The target is a DUF3617 domain-containing protein.

Target sequence: MRHNVRLLTSAAILSAVFTLTQSNAAGPQEWDGDFHPAKVSYLAYSGTLSEKQPPKIGKQKVSLMIEGQLARDLFASIGPDEKDACGEGTGLRIRRRGDVSCTFDKESKASPYTCYIGVDLKTGRSTAGSIC

Starting binder sequence: VDAFFYARFIKRLIEAGNSKRLEKMLASLNKQFRKLSKKSQERLVKQLMSKFTEKERRVILKALKKLLKKDKSFKRLYRLAEKYIEEHSQ

Modelled complex:
């Protein structure tokens, strides 16, 4: 007895529809209320950004250098571009808001957006993560 | 003035072969450099030049020499960079 052989062909059509719904255009991801991984590098130091010293207990700061999608989103959020910024005329664009600073660098195809924020570990307060 | 900021973008401009924008970045650096004390100027040049290869240092010095021909305010930055290169060319 052959049972239901003709029903197997209908399942293939449904699978094709399912695969089409998995294709997404480029664009921002819908908010989901969760943490997402980010590309971050850090520098622990003492002293100032101009005169960095090795980190010392009780005097340590951290600068966080953010790249990738988070840097792009931060740059978009903290406009406008700073007027008379360092690197004027080089194609470099800079945005600052409080202790957050970001750059756009068209010479970097791999990582054009970079953002910085610092933390003073003695106080737990933000500080600049980058200066010119 | 933070040497890391300038070194990061100077490296990219050298890599891209964009001498015009490199000169503008060096001019931006010189504007801030000139406001520093002589001791801070020496420390900045040491910090900055230590981040470059010998090949990159020579590109930088060439660009500074070109700038110096047009604007004497580059004299001290050029001389400190030249001194560093001479002391580390081995």
């Amino acid at each position: 007895m052959r049972h239901n052989v003709r029903l197997l062909t209908s399942a293939a059509i449904l699978s094709a529809v399912f695969t089409l719904t998995q294709s997404n255009a480029a664009g921002p991801q819908e908010w989901d209320g969760d943490f997402h991984p980010a590309k971050v590098s850090y520098l622990a130091y003492s002293g100032t950004l101009s005169e960095k010293q090795p980190p010392k207990i009780g005097k340590q700061k951290v600068s966080l250098m953010i790249e990738g999608q988070l840097a792009r989103d931060l740059f978009a959020s903290i406009g406008p571009d700073e007027k008379d910024a360092c690197g004027e005329g080089t194609g470099l664009r800079i945005r600052r808001r409080g202790d957050v600073s970001c750059t756009f660098d068209k010479e970097s195809k791999a990582s054009p957006y970079t953002c910085y924020i610092g933390v003073d570990l003695k106080t737990g307060r933000s500080t600049a993560g980058s200066i010119c | 003035v933070d040497a890391f900021f300038y070194a990061r973008f100077i490296k990219r401009l050298i890599e891209a072969g964009n001498s015009k924008r490199l000169e503008k970045m060096l001019a931006s650096l010189n504007k801030q450099f000139r406001k520093l004390s002589k001791k801070s100027q020496e420390r900045l040049v040491k910090q900055l030049m230590s981040k470059f290869t010998e090949k990159e240092r020579r590109v930088i010095l060439k660009a500074l020499k070109k700038l110096l021909k047009k604007d004497k305010s580059f004299k001290r930055l050029y001389r400190l960079a030249e001194k560093y290169i001479e002391e580390h060319s081995q």

All structures and binding outcomes here are computed, not measured.

The first mutant is Tyr6Met+Arg21Asp. In the starting binder, Tyr6 on helix 1 rests against target Cys132, while Arg21 on helix 2 touches target Thr90 and forms a salt bridge with Glu107. The pair yields a much looser predicted binder. The pose shifts, Met6 finds no steady partner, and Asp21 keeps only Thr90. An acid near Glu107 may be repelled, though either replacement could be responsible.

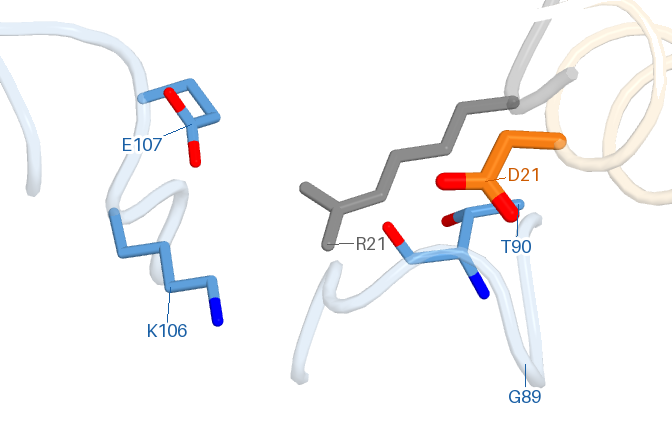
Binder Arg21Asp near target Thr90 and Glu107, with the old side chain gray, the new one orange and target residues blue. The close-ups each come from a single predicted structure, whose polar contacts are dashed; a bond that most other predictions lack is treated as absent in the text.

Phe4His changes a helix 1 ring that lies against target Tyr116. This replacement hurts modelled binding. His4 keeps the contact and adds a hydrogen bond to Tyr116, which perhaps fails to repay the cost of burying a more polar ring.

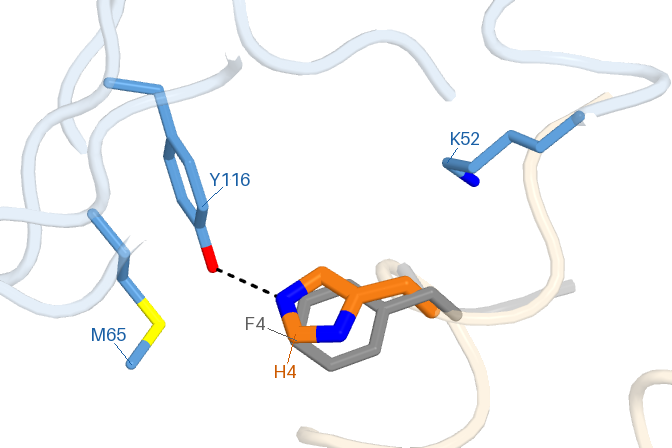
Binder Phe4His with target Lys52, Met65 and Tyr116.

Arg12Ala shortens a helix 1 residue that pairs with target Asp105 and touches Ser108. It boosts predicted affinity and becomes the current lead. Ala12 retains Ser108, and binder Ala16 and Arg21 reach target Glu107 and Gly91, respectively. The salt bridges to Asp105 and Glu107 are lost, but the smaller side chain may let the helices settle better.

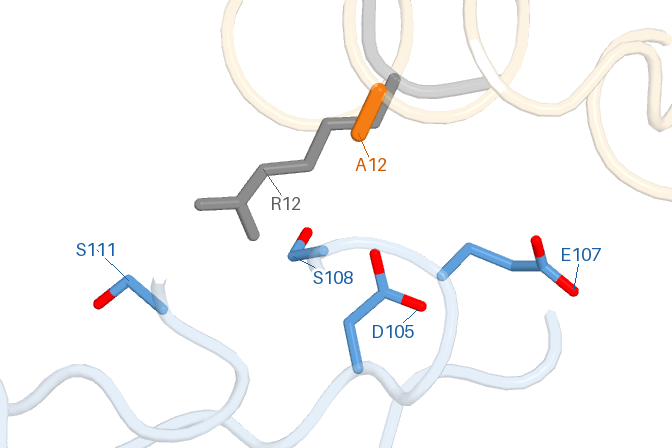
Binder Arg12Ala with target Asp105, Glu107 and Ser108.

In Phe5Ile+Ser40Asn, the original Phe5 on helix 1 nestles among target Cys86, Leu92, Ile131 and Cys132, while Ser40 on helix 3 grazes target Glu51. The prediction is a large loss of affinity relative to the current lead. Ile5 meets target Tyr116 and Ser130 instead, while Asn40 still grazes Glu51. Lost ring packing is a plausible cause, although the replacements are not tested separately.

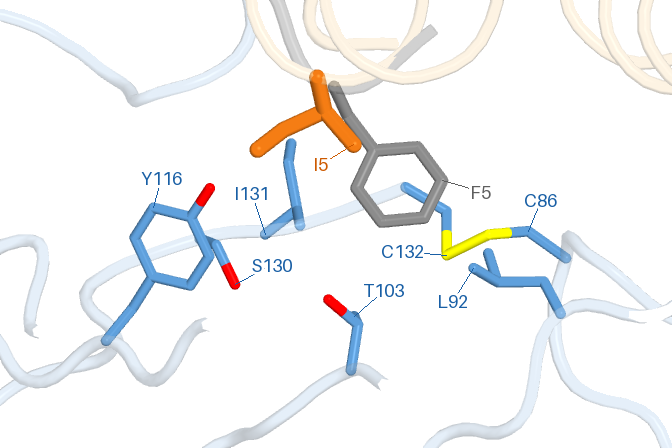
Binder Phe5Ile with target Cys86, Leu92, Tyr116 and Ser130.

Tyr6Phe+Arg8Ala alters binder Tyr6, beside target Cys132, and binder Arg8 on helix 1, which forms a salt bridge with target Glu67 and a hydrogen bond with Thr114. Carrying both replacements, the binder is expected to attach far less firmly. No reliable bound arrangement emerges, so blaming the loss of Arg8's polar contacts remains a guess.

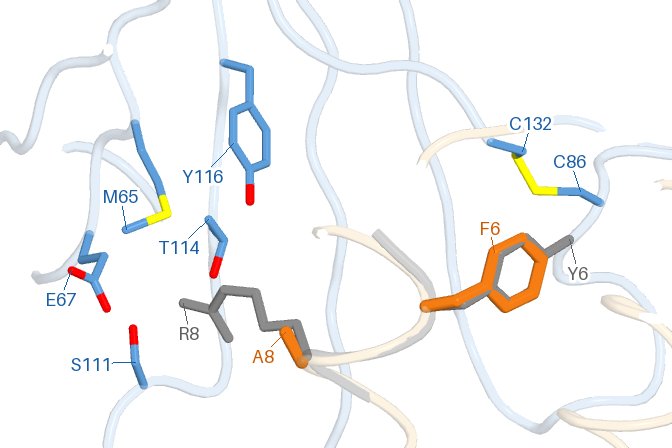
Binder Tyr6Phe+Arg8Ala, laid onto the earlier pose, with target Glu67, Thr114 and Cys132.

Phe5Leu replaces only the ring lodged among target Cys86, Leu92, Ile131 and Cys132. In the model, it appears to impair binding severely. Leu5 touches target Tyr116 and Cys132 but leaves the other partners, suggesting that hydrophobicity cannot substitute for the ring's size and flat shape.

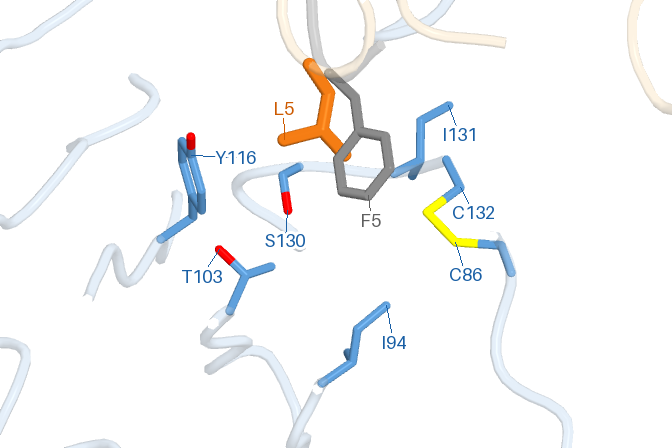
Binder Phe5Leu with target Cys86, Tyr116 and Cys132.

Val1Ala trims the binder's first residue, a loop position that touches target Cys132 and makes a backbone hydrogen bond to Ser50. It yields a looser predicted binder. Ala1 merely brushes target Leu43, Leu49 and Lys52, and binder Arg43 loses its salt bridge to target Glu51. Valine's bulk probably helps seat the chain's end.

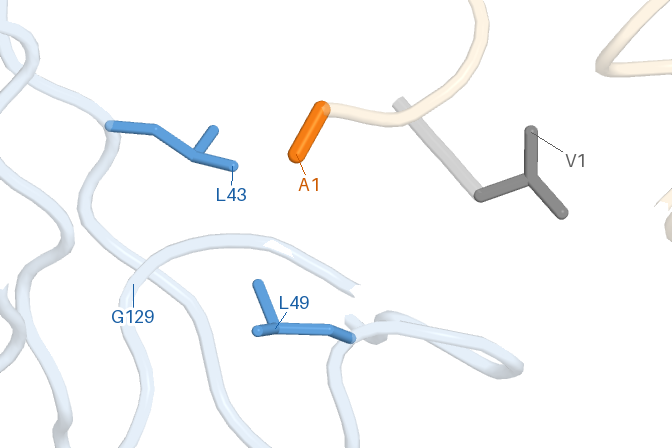
Binder Val1Ala, with the old binder laid onto the new pose, near target Leu43 and Leu49.

Phe4His+Phe9Asn changes two helix 1 rings, the first against target Tyr116 and the second against target Leu92, Thr103 and Asp105. The combination helps computed binding and joins Arg12Ala in the current lead. His4 hydrogen-bonds to Tyr116, and Asn9 keeps only Leu92. Binder Phe5 gains target Ile94, while binder Asn18 and Arg21 engage target Glu107. A smaller, polar residue may suit the area around Asp105. However, Phe9Asn is never tried alone, and Phe4His was unfavorable in the starting binder, so the gain may depend on context.

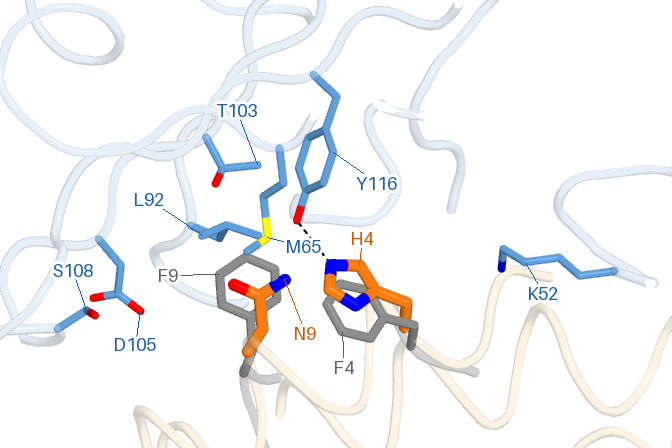
Binder Phe4His+Phe9Asn with target Leu92, Thr103, Asp105 and Tyr116.

His4Asp+Glu23Leu replaces the ring bonded to target Tyr116 and a helix 2 glutamate with no lasting target contact. It badly compromises predicted affinity relative to the new lead. The binder cannot be placed with confidence. A short acid may be a poor partner for Tyr116, but an effect of Leu23 cannot be excluded.

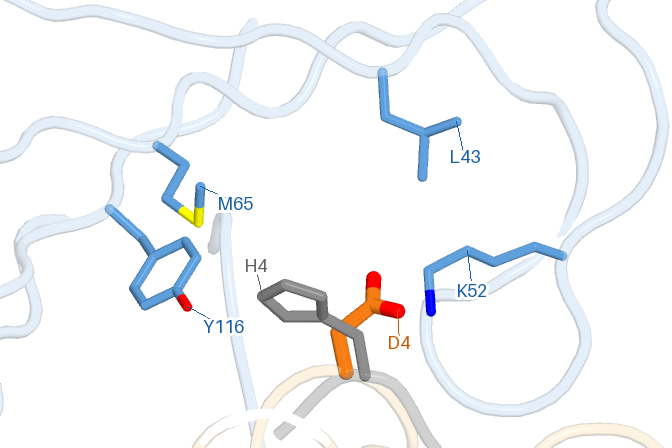
Binder His4Asp, laid onto the earlier pose, with target Lys52, Met65 and Tyr116.

Next is Arg8Tyr+Arg21Lys. Binder Arg8 now contacts target Met65, Glu67, Ser111 and Thr114. Binder Arg21 bridges target Asp105 and Glu107, touches Gly91 and hydrogen-bonds to the Thr90 backbone. Computation marks the mutant as strongly affinity-reducing. No dependable pose is found. Tyrosine lacks the positive charge and lysine offers fewer hydrogen bonds than arginine, so both could contribute.

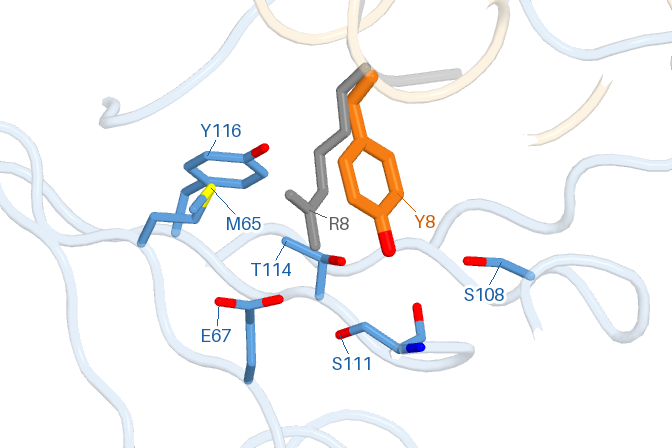
Binder Arg8Tyr, laid onto the earlier pose, with target Glu67, Ser111 and Thr114.

Asn18Gly removes a loop side chain that lies against target Glu107 and hydrogen-bonds to it. With this replacement, the binder is predicted to hold on much less firmly. Gly18 has no stable contact, and binder Phe5 loses target Leu92 and Ile94. The missing bond and glycine's flexibility may together unsettle helix 1.

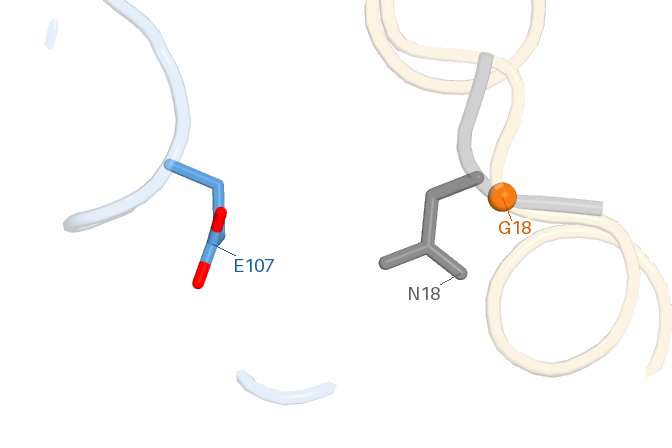
Binder Asn18Gly with target Glu107.

Arg8Val+Ser28Phe changes the arginine paired with target Glu67 and a helix 2 serine hydrogen-bonded to the backbone of target Cys86. It appears to impair modelled binding greatly. Val8 only skims target Tyr116, while Phe28 lies across target Cys86, Gly87 and Cys132. The added packing apparently cannot make up for the lost polar bonds.

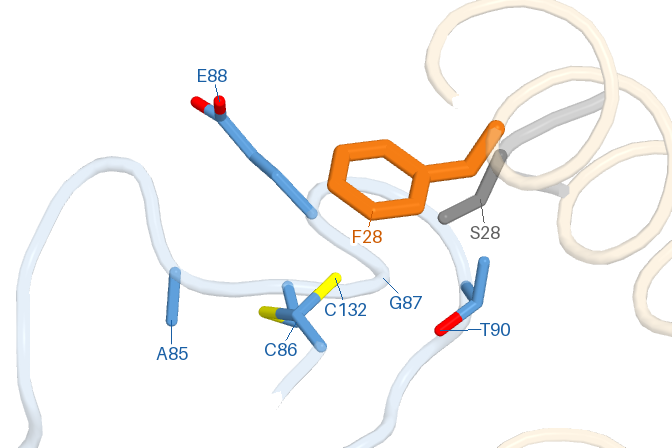
Binder Ser28Phe with target Cys86, Gly87 and Cys132.

Arg21Met replaces the side chain linking target Asp105, Glu107 and the Thr90 backbone. It yields a far looser binder in the prediction. No trustworthy pose remains. Methionine is long but uncharged, which suggests that this acidic patch needs arginine's charge and hydrogen bond donors.

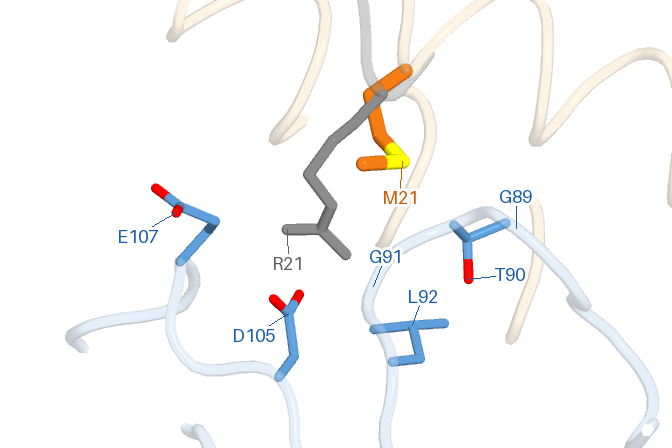
Binder Arg21Met with target Thr90, Asp105 and Glu107.

Asn9Thr+Lys24Phe alters binder Asn9, against target Leu92, and binder Lys24 on helix 2, against target Thr90. The pair hurts predicted binding considerably. Both contacts survive and Phe24 adds target Gly89, so local packing does not explain the result. Indirect changes may matter, since binder Asp2 loses its backbone hydrogen bond with target Cys132 and binder Phe5 loses target Ile94.

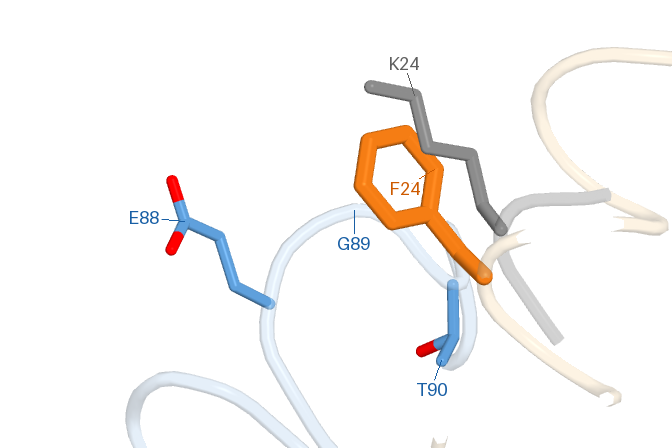
Binder Lys24Phe with target Glu88, Gly89 and Thr90.

Phe5Tyr adds a hydroxyl to the ring now sitting among target Cys86, Leu92, Ile94 and Cys132. It compromises computed affinity. Tyr5 keeps both cysteines and gains target Ile131 but leaves Leu92 and Ile94, probably because the hydroxyl fits poorly against these nonpolar side chains.

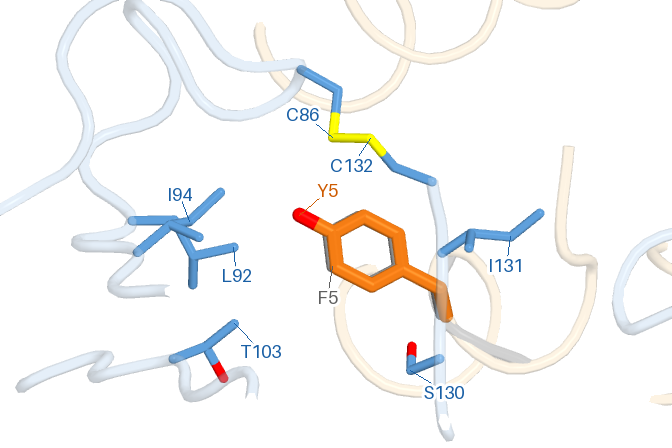
Binder Phe5Tyr with target Cys86, Leu92, Ile94 and Cys132.

Gln32Met changes a helix 2 residue in faint contact with target Cys86. It is predicted to be roughly affinity-neutral, and the current lead stands. Met32 just brushes target Cys132, so the position seems too peripheral for this exchange to matter.

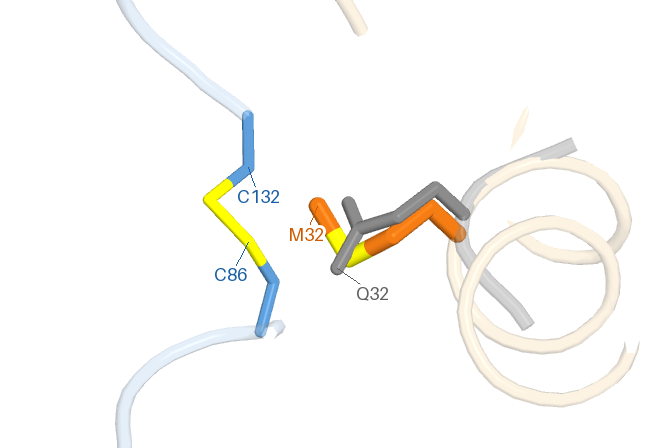
Binder Gln32Met with target Cys86 and Cys132.

Phe5His puts a different ring among target Cys86, Leu92, Ile94 and Cys132. Carrying it, the binder is expected to attach far less firmly. His5 retains only the cysteines, and is likely too small and polar for the rest of this hydrophobic site.

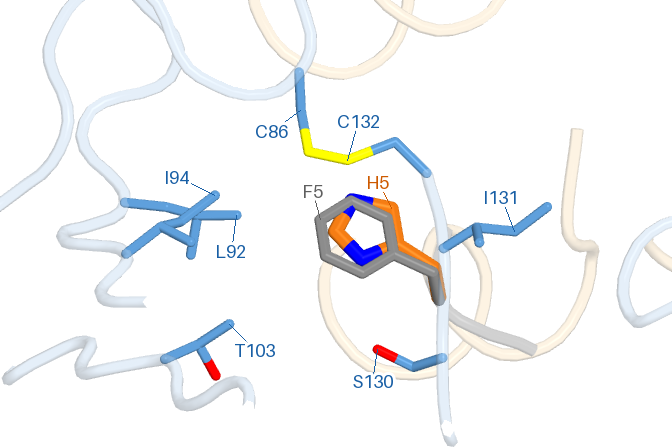
Binder Phe5His with target Cys86, Leu92, Ile94 and Cys132.

The best design overall carries Phe4His+Phe9Asn+Arg12Ala. It is predicted to bind far better than the starting binder, with a confidently modelled interface.

Final binder sequence: VDAHFYARNIKALIEAGNSKRLEKMLASLNKQFRKLSKKSQERLVKQLMSKFTEKERRVILKALKKLLKKDKSFKRLYRLAEKYIEEHSQ

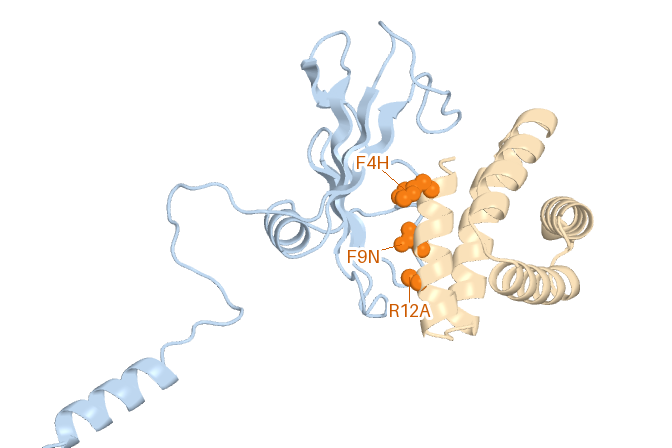
The final complex, with the target pale blue, the binder pale orange and the side chains changed by Phe4His+Phe9Asn+Arg12Ala as orange spheres.

Against this target, the predictions favor a hydrophobic anchor surrounded by well-placed polar contacts. The anchor is binder Phe5, against target Cys86, Leu92, Ile94 and Cys132. Tyrosine fares worse there, and leucine and histidine far worse. The target's acidic Asp105 and Glu107 call for arginine at binder position 21, supported by asparagine at 18. Binder Arg8, facing target Glu67, also seems worth keeping, although it is only ever replaced alongside another residue. At the binder's tip, Val1 is preferred to alanine, and the backbone bond between binder Asp2 and target Cys132 disappears in several poorer mutants.

Along binder helix 1, the predictions favor a small alanine over arginine at 12, and histidine at 4 when it comes with asparagine at 9. They argue against changing the Phe5 ring, removing the charge at 8 or 21, or putting glycine at 18. Mutants that add phenylalanine at 24 or 28 also fare poorly, though each carries a second replacement. An extra contact does not guarantee better predicted binding, so judge each replacement by what happens across the whole interface.